# A nanobody on the dynein light chain: oily side chains, charged neighbors

The target is a dynein light chain from Alveolata, a small subunit of the dynein motor complex. The site poses a mixed chemical problem. Much of it is oily, built from aromatic and aliphatic side chains, but acidic and basic residues lie among and around them, and stretches of backbone offer hydrogen bonds. A binder has to cover the oily part without burying unpaired charge, and still satisfy the polar groups nearby.

Target sequence: MFAKRGRFECQGVISLFKNERRSFCEVAQFIKKEFDKAFQGAWHVFVGKHFGAWVTYEAHKLVYFHIGQAGFLIYKHG

The binder is a nanobody, a single antibody domain that makes contact mostly through three loops, CDR1, CDR2 and CDR3. Its residues are numbered straight along the chain, not by an antibody scheme.

Starting nanobody: QVQLVESGGGVVQAGGSLRLSCAASGSISYILFMAWYRQAPGNVRRLVAAIFGGGSQTNYEDSVRGRFTISRDNAENTVSLQMNSLKPEDTAIYYCNVLAHDRALGRWVRSWGQGTQVTVSS

Folding the sequences together gives this model.
């Protein structure tokens, strides 16, 4: 059975990177699309300066890192 | 910008082994994942294997699972594909691919190598 995926339209969020023309949301969307292609399944991406998160994820299918002040949380669930 | 150099392709008999290597260079802030794709004549380019999370998380196409091993050397920004028990069906051009944050451009990019031919004779 193949679950239908919803589409989310990004709302304006200020990027932390001077040379990045995409908002945090658009960067997250780009990364998610590339992960969905490369690893199949449903990937979720958070990009931001400050956030709390509490998630369920598939074992070993989570990565978290920073580039400058921006945090990146990427994980698979669903 | 991020540049990829592939090596290790060639001609091998069925049942043999090859090791592909791909080195990423340029102004890189972070490499989020590295992958190998392949394209047989007349077919679309398809994922073979991918690796992320510092090298511990992998994904494999079903037809290569158990025969191929992807690995990553973070110190040298190099991804390798050890291909064992090769079959004629594995004949293709193999492409390296990365998703990385390019420090000079200040953005995430997806970059491809030029490809390396693998030919498995029966």
């Amino acid at each position: 059975m193949f679950a239908k995926r919803g589409r989310f339209e990004c709302q304006g969020v200020i990027s932390l990177f001077k040379n990045e023309r995409r908002s945090f949301c658009e960067v997250a969307q780009f990364i998610k699309k590339e992960f969905d292609k490369a690893f199949q399944g449903a990937w979720h991406v958070f990009v931001g300066k400050h956030f709390g998160a509490w998630v369920t994820y598939e074992a070993h299918k989570l990565v978290y890192f920073h580039i400058g002040q921006a945090g990146f949380l990427i994980y698979k669930h669903g | 910008q991020v540049q990829l150099v592939e090596s290790g392709g060639g001609v091998v008999q069925a049942g043999g082994s090859l090791r592909l290597s791909c080195a990423a260079s340029g102004s890189i802030s972070y490499i989020l994942f590295m992958a190998w794709y392949r394209q047989a004549p007349g077919n679309v380019r398809r994922l073979v294997a991918a690796i992320f999370g510092g090298g511990s998380q992998t994904n494999y196409e079903d037809s290569v699972r158990g025969r191929f091993t992807i690995s990553r050397d973070n110190a040298e920004n190099t991804v390798s594909l050890q291909m064992n028990s090769l079959k004629p069906e594995d004949t293709a051009i193999y492409y390296c691919n990365v998703l990385a944050h390019d420090r000079a451009l200040g953005r995430w990019v997806r970059s491809w190598g030029q490809g390396t031919q693998v030919t498995v004779s029966s």

On the target, the oily residues include F30, I31, F35, F39, V63, F65, I67, F72 and I74, with E20, R22, E34, K37 and K61 supplying charge. In the starting nanobody, CDR1 offers Y30, L32 and F33, CDR2 offers F52, Q57 and N59, and CDR3 offers L99, W108 and R110. Each mutant below was built on the reference, meaning the best design so far, and was compared with it. The structures and the effects on binding all come from a prediction model; they are reasonable guesses, not laboratory measurements.

Mutant 1. The swaps were Y30→R in CDR1, Q57→F in CDR2 and H101→Y in CDR3. Together they are predicted to weaken binding greatly, so the starting design stayed the reference. There, Y30 lay against the target's F65 and I67, H101 touched I67, and Q57 hydrogen-bonded through its side chain to the backbone of H60. The model could not place the mutant reliably, so its new contacts are unknown. One likely contributor is R30, which would bring a positive charge to an oily patch, but the three swaps were never separated.

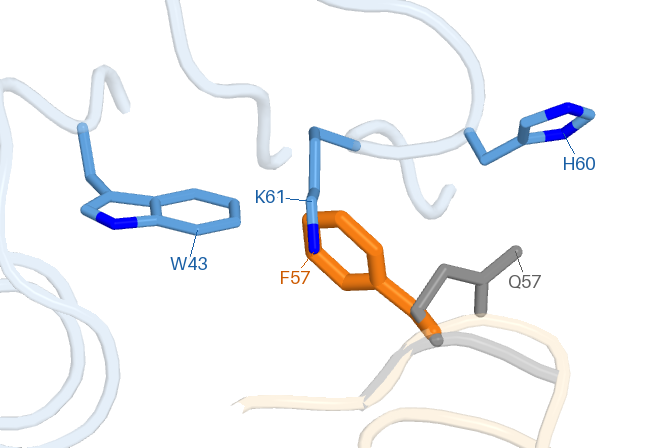
Close-up of Q57→F laid onto the reference's pose, near the target's W43, H60 and K61, with the old side chain gray, the new one orange and the target blue. In every panel, a dashed line is a polar contact in that particular model; some don't hold up in repeat predictions, and the text doesn't count them.

Mutant 2. Three CDR3 swaps came next: L99→I, R107→T and R110→H. The calculation strongly disfavored them, and the reference did not change. In the reference, L99 packed against the target's F30 and E34, R110 formed a salt bridge with E34, and R107 made only slight contact with E20. Again there was no trustworthy pose. A plausible reason is that histidine, often uncharged, is a weaker partner for E34 than arginine, though L99→I may also have contributed.

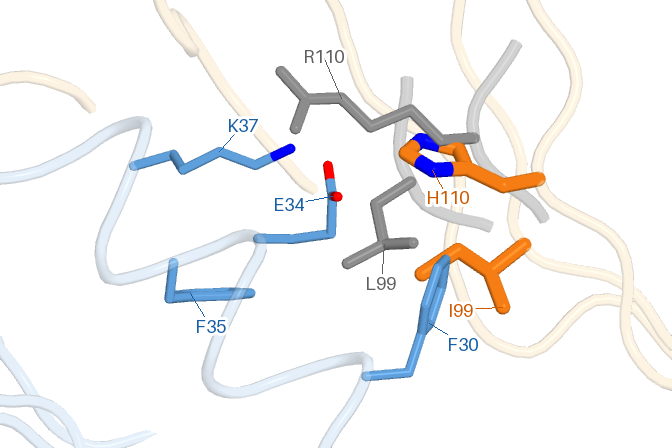
Close-up of L99→I and R110→H, with the target's F30, E34, F35 and K37.

Mutant 3. This one carried L105→F and R107→H, both in CDR3. The modelled binding was essentially unchanged, and the reference was kept. L105 had only grazed the target's N19, and R107 only grazed E20; their replacements did the same. With so little contact before or after, both positions probably sat at the margin of this interface, where even a new aromatic ring had little to rest on.

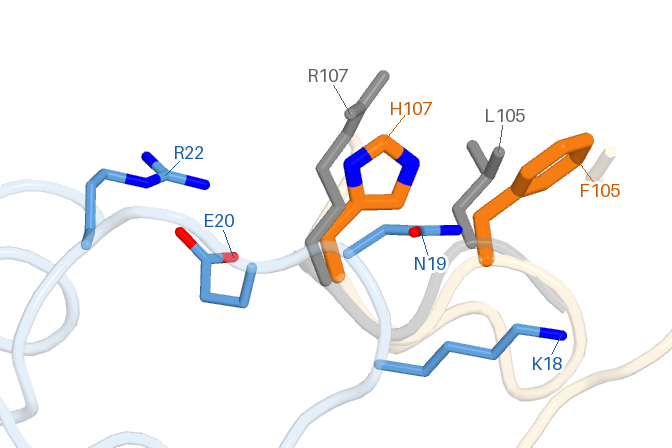
Close-up of L105→F and R107→H, with the target's K18, N19, E20 and R22.

Mutant 4. Here Y30→S in CDR1 was paired with R110→K in CDR3. Binding is predicted to weaken greatly, and the reference stood. Y30 had covered the target's F65 and I67, while R110 had paired with E34, with K37 close by. The model gave no dependable pose to show what replaced those contacts. Lysine keeps arginine's positive charge, whereas serine gives up nearly all of tyrosine's bulk, so the loss at 30 is the likelier cause, though not a proven one.

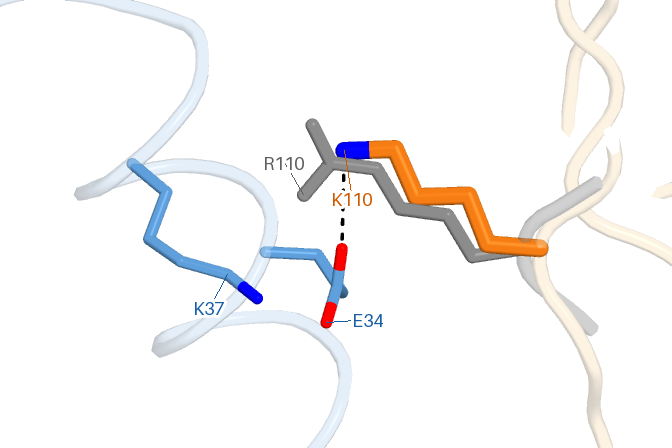
Close-up of R110→K, with the target's E34 and K37.

Mutant 5. The swaps were N59→G in CDR2 and R107→I in CDR3. The calculation disfavored the pair by a wide margin, leaving the reference as it was. N59 had used its side chain to hydrogen-bond to the backbone of the target's A38, and had also packed on F39; R107 had merely brushed E20. No pose could be trusted. Glycine has no side chain with which to make either N59 contact, which probably mattered more than the change at the marginal position 107.

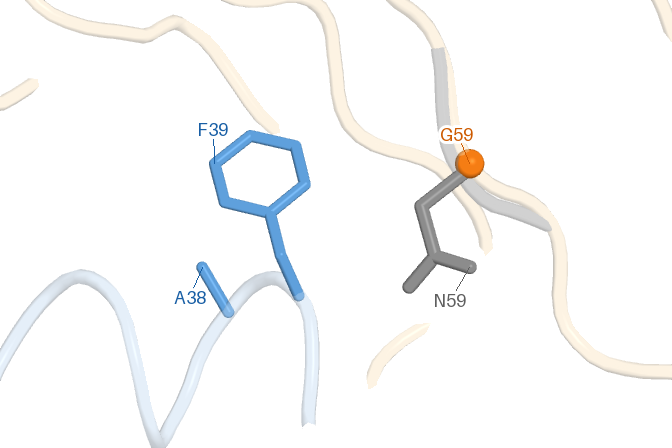
Close-up of N59→G laid onto the reference's pose, with the target's A38 and F39.

Mutant 6. Two large aromatic residues were replaced by smaller aliphatic ones: F52→L in CDR2 and W108→V in CDR3. The modelled interface improved greatly, and this mutant became the reference. L52 kept its packing on the target's F35 and F39 and exchanged W43 and K61 for V63. V108 kept its backbone hydrogen bond to R22 and its contacts with F30 and I31, but gave up F65, I67 and F72. Elsewhere, Y30 gained V63, L32 gained I31 but lost I74, A50 gained A38, and Q57 lost its hydrogen bond to H60. Smaller side chains may have let the neighboring loops settle closer, but the pair was not split, so neither swap can claim the gain.

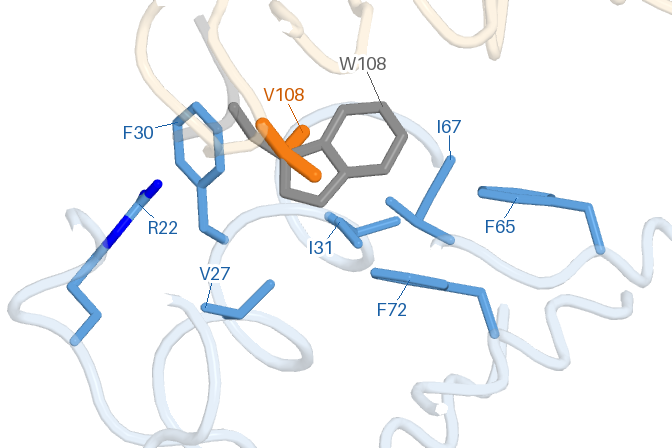
Close-up of W108→V, with the target's R22, V27, F30, I31, F65, I67 and F72.

Mutant 7. Both swaps fell in CDR2: Q57→E and N59→L. They are predicted to weaken binding greatly, and the new reference held. Its Q57 now packed on the target's K61, while N59 still hydrogen-bonded to the backbone of A38 and packed on F39. The mutant had no reliable pose. Leucine has bulk but cannot form that hydrogen bond, a likely source of trouble; glutamate near K61 should at least have had a suitable charge.

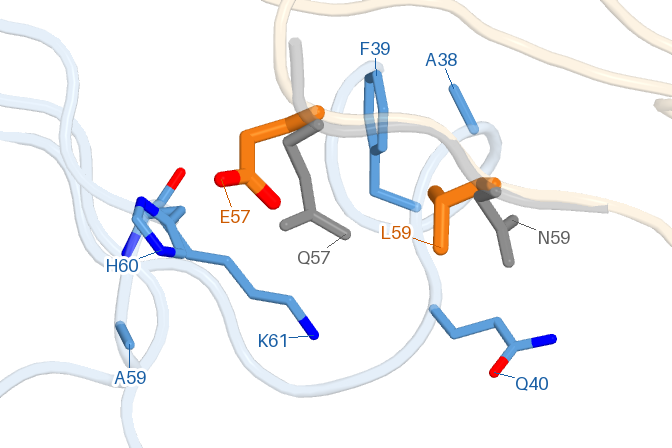
Close-up of Q57→E and N59→L laid onto the reference's pose, with the target's A38, F39, Q40, A59, H60 and K61.

Mutant 8. The swaps were Q57→G in CDR2 with A104→S and R107→K in CDR3. The calculation clearly favored the combination, and all three were carried forward in a new reference. G57 retained only faint contact with the target's F39, H60 and K61, where Q57 had packed on K61. S104 grazed N19 just as A104 had, and K107 packed on E20 as R107 had, with the same positive charge. These contacts do not explain the gain, and no single swap can be credited.

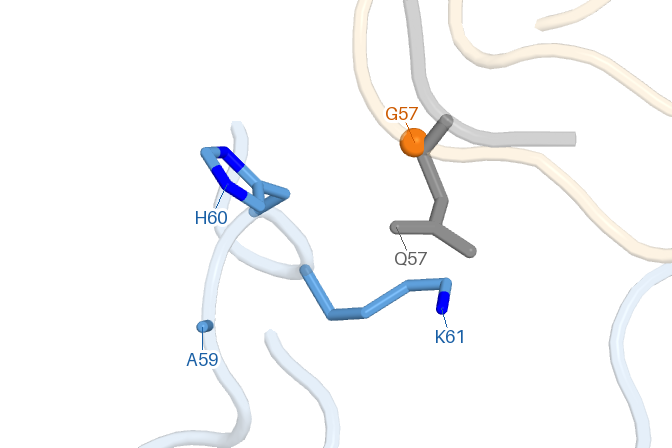
Close-up of Q57→G, with the target's A59, H60 and K61.

Mutant 9. Two CDR1 swaps, S29→N and L32→I, were joined by L99→F in CDR3. Binding is predicted to weaken greatly, so the reference remained. I32 still packed on the target's F35 and F65 but lost I31. F99 kept F30, E34 and F35 and added I31, while V108 lost I31; N29 grazed I67, as S29 had. The contact changes are too small to account for so large a drop. A different fit among the oily side chains is possible, but the model does not show it plainly.

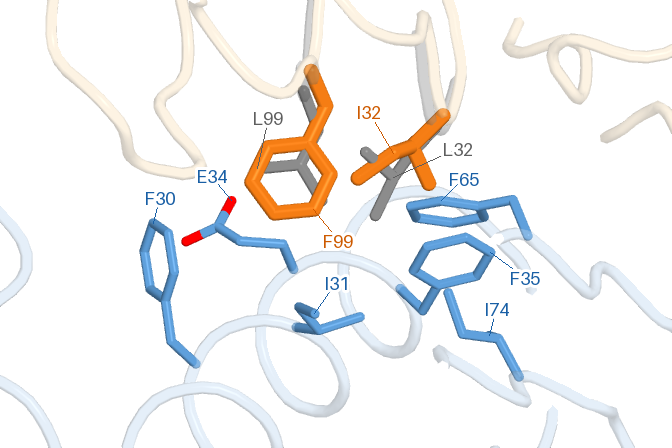
Close-up of L32→I and L99→F, with the target's F30, I31, E34, F35, F65 and I74.

Mutant 10. This mutant combined Y30→E in CDR1 with I51→T and L52→Y in CDR2. The modelled interface deteriorated sharply, and the reference was retained. Y52 kept all of L52's contacts, F35, F39, W43 and V63 on the target, and added K61. T51 grazed F39 as before, and A50 lost A38. E30 still touched F65, exchanging V63 for I67, but it set a negative charge against oily side chains, which probably carried a cost. The extra contact at 52 did not rescue the whole.

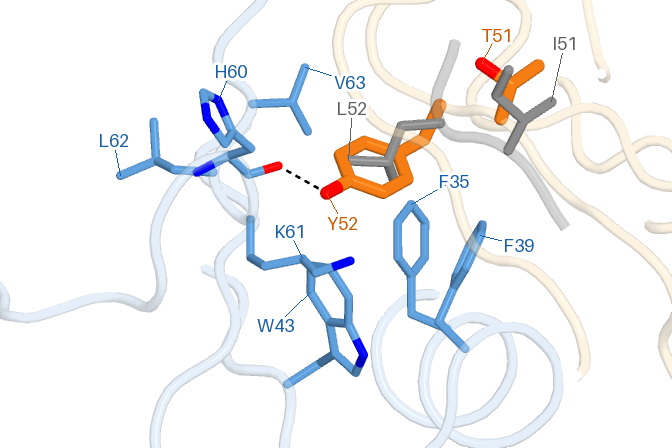
Close-up of I51→T and L52→Y, with the target's F35, F39, W43, H60, K61, L62 and V63.

Mutant 11. The swaps were L32→F and F33→L in CDR1, plus R110→E in CDR3. Binding is predicted to weaken, though less severely than in the mutant before, and the reference stayed. F32 gained the target's I67, F72 and I74, whereas L33 lost E34 but kept F35, A38 and F39. At 110, a salt bridge with E34 gave way to two negative charges near each other. That repulsion is the most likely reason the added oily contact did not pay, although the swaps were tested only together.

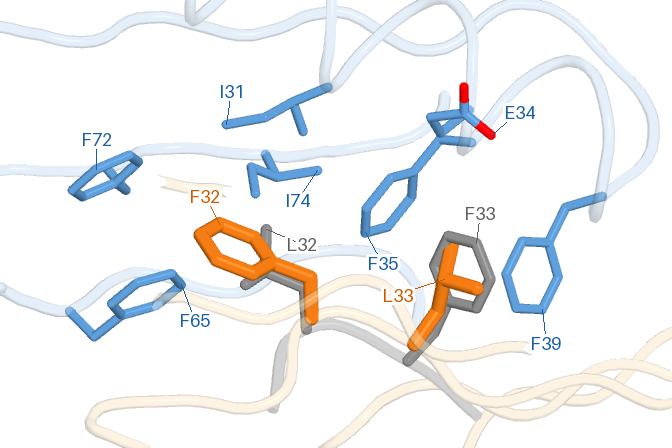
Close-up of L32→F and F33→L, with the target's I31, E34, F35, F39, F65, F72 and I74.

Mutant 12. In CDR3, K107→N was combined with V108→W, restoring the tryptophan of the starting design. The calculation strongly disfavored the pair, and the reference was unchanged. W108 regained the target's F65, I67 and F72 beside F30 and I31, but its backbone hydrogen bond to R22 disappeared. N107 exchanged packing on E20 for a hydrogen bond to R22. The lost backbone bond may be part of the cost; more oily contact evidently did not make up for it in the model.

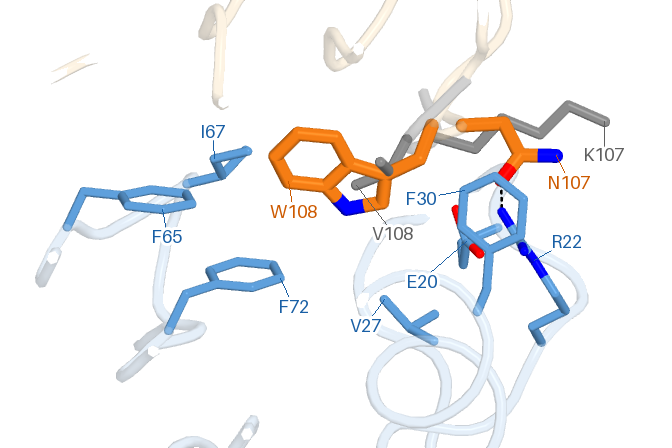
Close-up of K107→N and V108→W, with the target's E20, R22, V27, F30, F65, I67 and F72.

Mutant 13. The swaps were G57→A in CDR2 with K107→T and R110→K in CDR3. Predicted binding held level, and the reference was kept. A57 packed on the target's K61, T107 hydrogen-bonded to E20 and R22, and S56 gained a hydrogen bond to the backbone of H60. K110 preserved the salt bridge with E34, as its positive charge would suggest. The new contacts brought no net benefit, and small effects may have canceled.

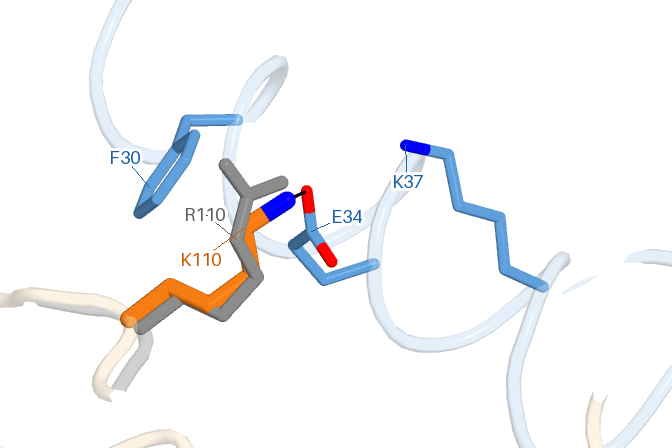
Close-up of R110→K, with the target's F30, E34 and K37.

Mutant 14. Here S56→A and T58→I in CDR2 were joined by L99→K in CDR3. Binding is predicted to weaken greatly, and the reference stood. S56 had only grazed the target's H60, T58 had hydrogen-bonded to K61 through its backbone, and L99 had packed on F30, E34 and F35. The mutant's pose was too uncertain to read. A charged lysine between aromatic residues is a probable burden, even with E34 nearby, but T58→I cannot be excluded.

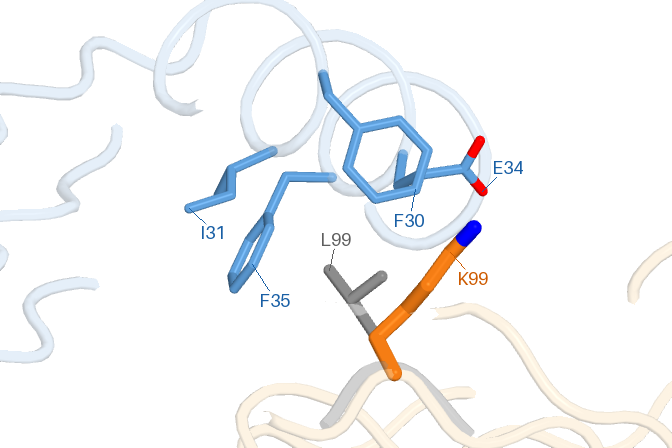
Close-up of L99→K laid onto the reference's pose, with the target's F30, I31, E34 and F35.

Mutant 15. The swaps were L32→D in CDR1 and S56→W in CDR2. The modelled interface deteriorated badly, and the reference did not move. L32 had packed on the target's I31, F35 and F65, while S56 had hardly met H60. No pose was dependable. Aspartate would put a negative charge among oily side chains, the likelier fault, though the bulky W56 was never tested alone.

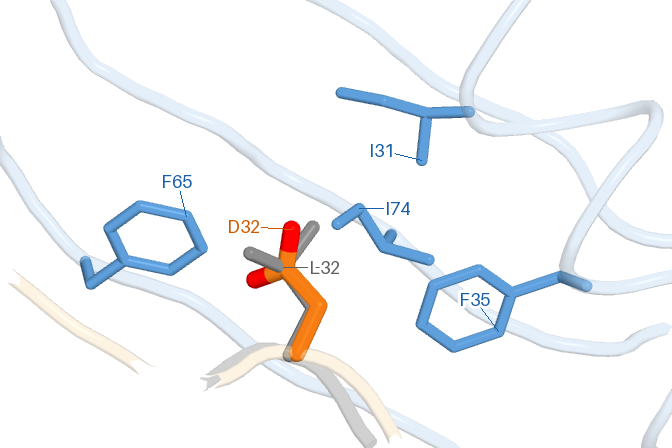
Close-up of L32→D laid onto the reference's pose, with the target's I31, F35, F65 and I74.

Mutant 16. Y30→R in CDR1 was paired with L99→M in CDR3. The calculation disfavored the pair, by a moderate margin, and the reference was kept. M99 held the target's F30, E34 and F35 and added I31, whereas R30 kept F65 but lost V63, and V108 lost I31. The charge at 30, set against an oily patch, is the more probable cause.

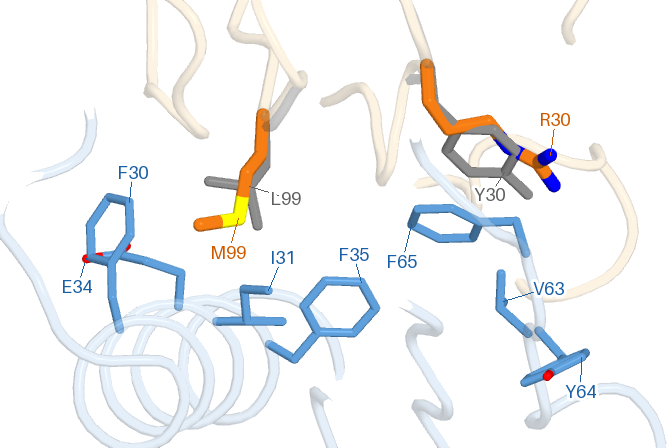
Close-up of Y30→R and L99→M, with the target's F30, I31, E34, F35, V63, Y64 and F65.

The best design overall is therefore mutant 8, which carries F52→L, Q57→G, A104→S, R107→K and W108→V. It is predicted to bind far more strongly than the starting nanobody, and its modelled pose is confident.

Final nanobody: QVQLVESGGGVVQAGGSLRLSCAASGSISYILFMAWYRQAPGNVRRLVAAILGGGSGTNYEDSVRGRFTISRDNAENTVSLQMNSLKPEDTAIYYCNVLAHDRSLGKVVRSWGQGTQVTVSS

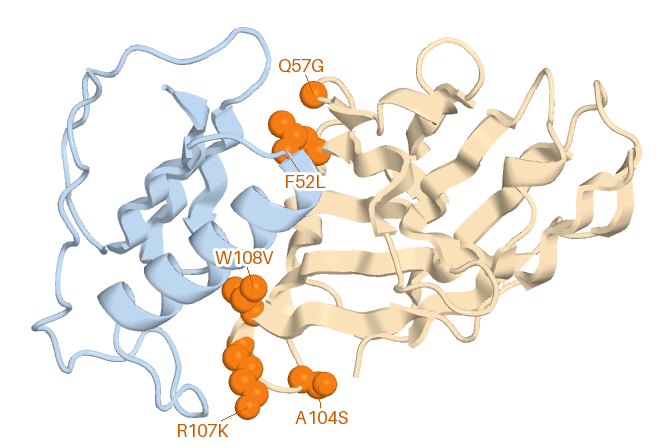
The whole final complex, with the target pale blue, the binder pale orange and the side chains that differ from the start shown as orange spheres.

What does this target want from a binder? The predictions favor an oily core made by Y30, L32, F33, L52, L99 and V108, spread over the target's F30, I31, F35, F39, V63 and F65. Position 30 appears to want tyrosine: arginine, serine and glutamate all appeared in weakened mutants, though always with other swaps. Leucine is the best residue seen at 32 and 99, and charge there looks especially risky. At 52 and 108, leucine and valine are favored over the larger aromatics, with the caveat that neither was tested alone. More contact did not reliably mean stronger predicted binding.

Polar needs are specific. N59 is worth keeping for its side-chain hydrogen bond to the backbone of A38; both glycine and leucine there came with large losses. Position 110 should be positive to pair with E34, and lysine seems able to stand in for arginine in the final design. Small residues suit position 57, where glycine and alanine scored alike in their combinations. Position 107 is more forgiving, and lysine, near E20, is a sensible choice. Above all, the predictions advise against placing charge on the oily patch or an acid beside E34.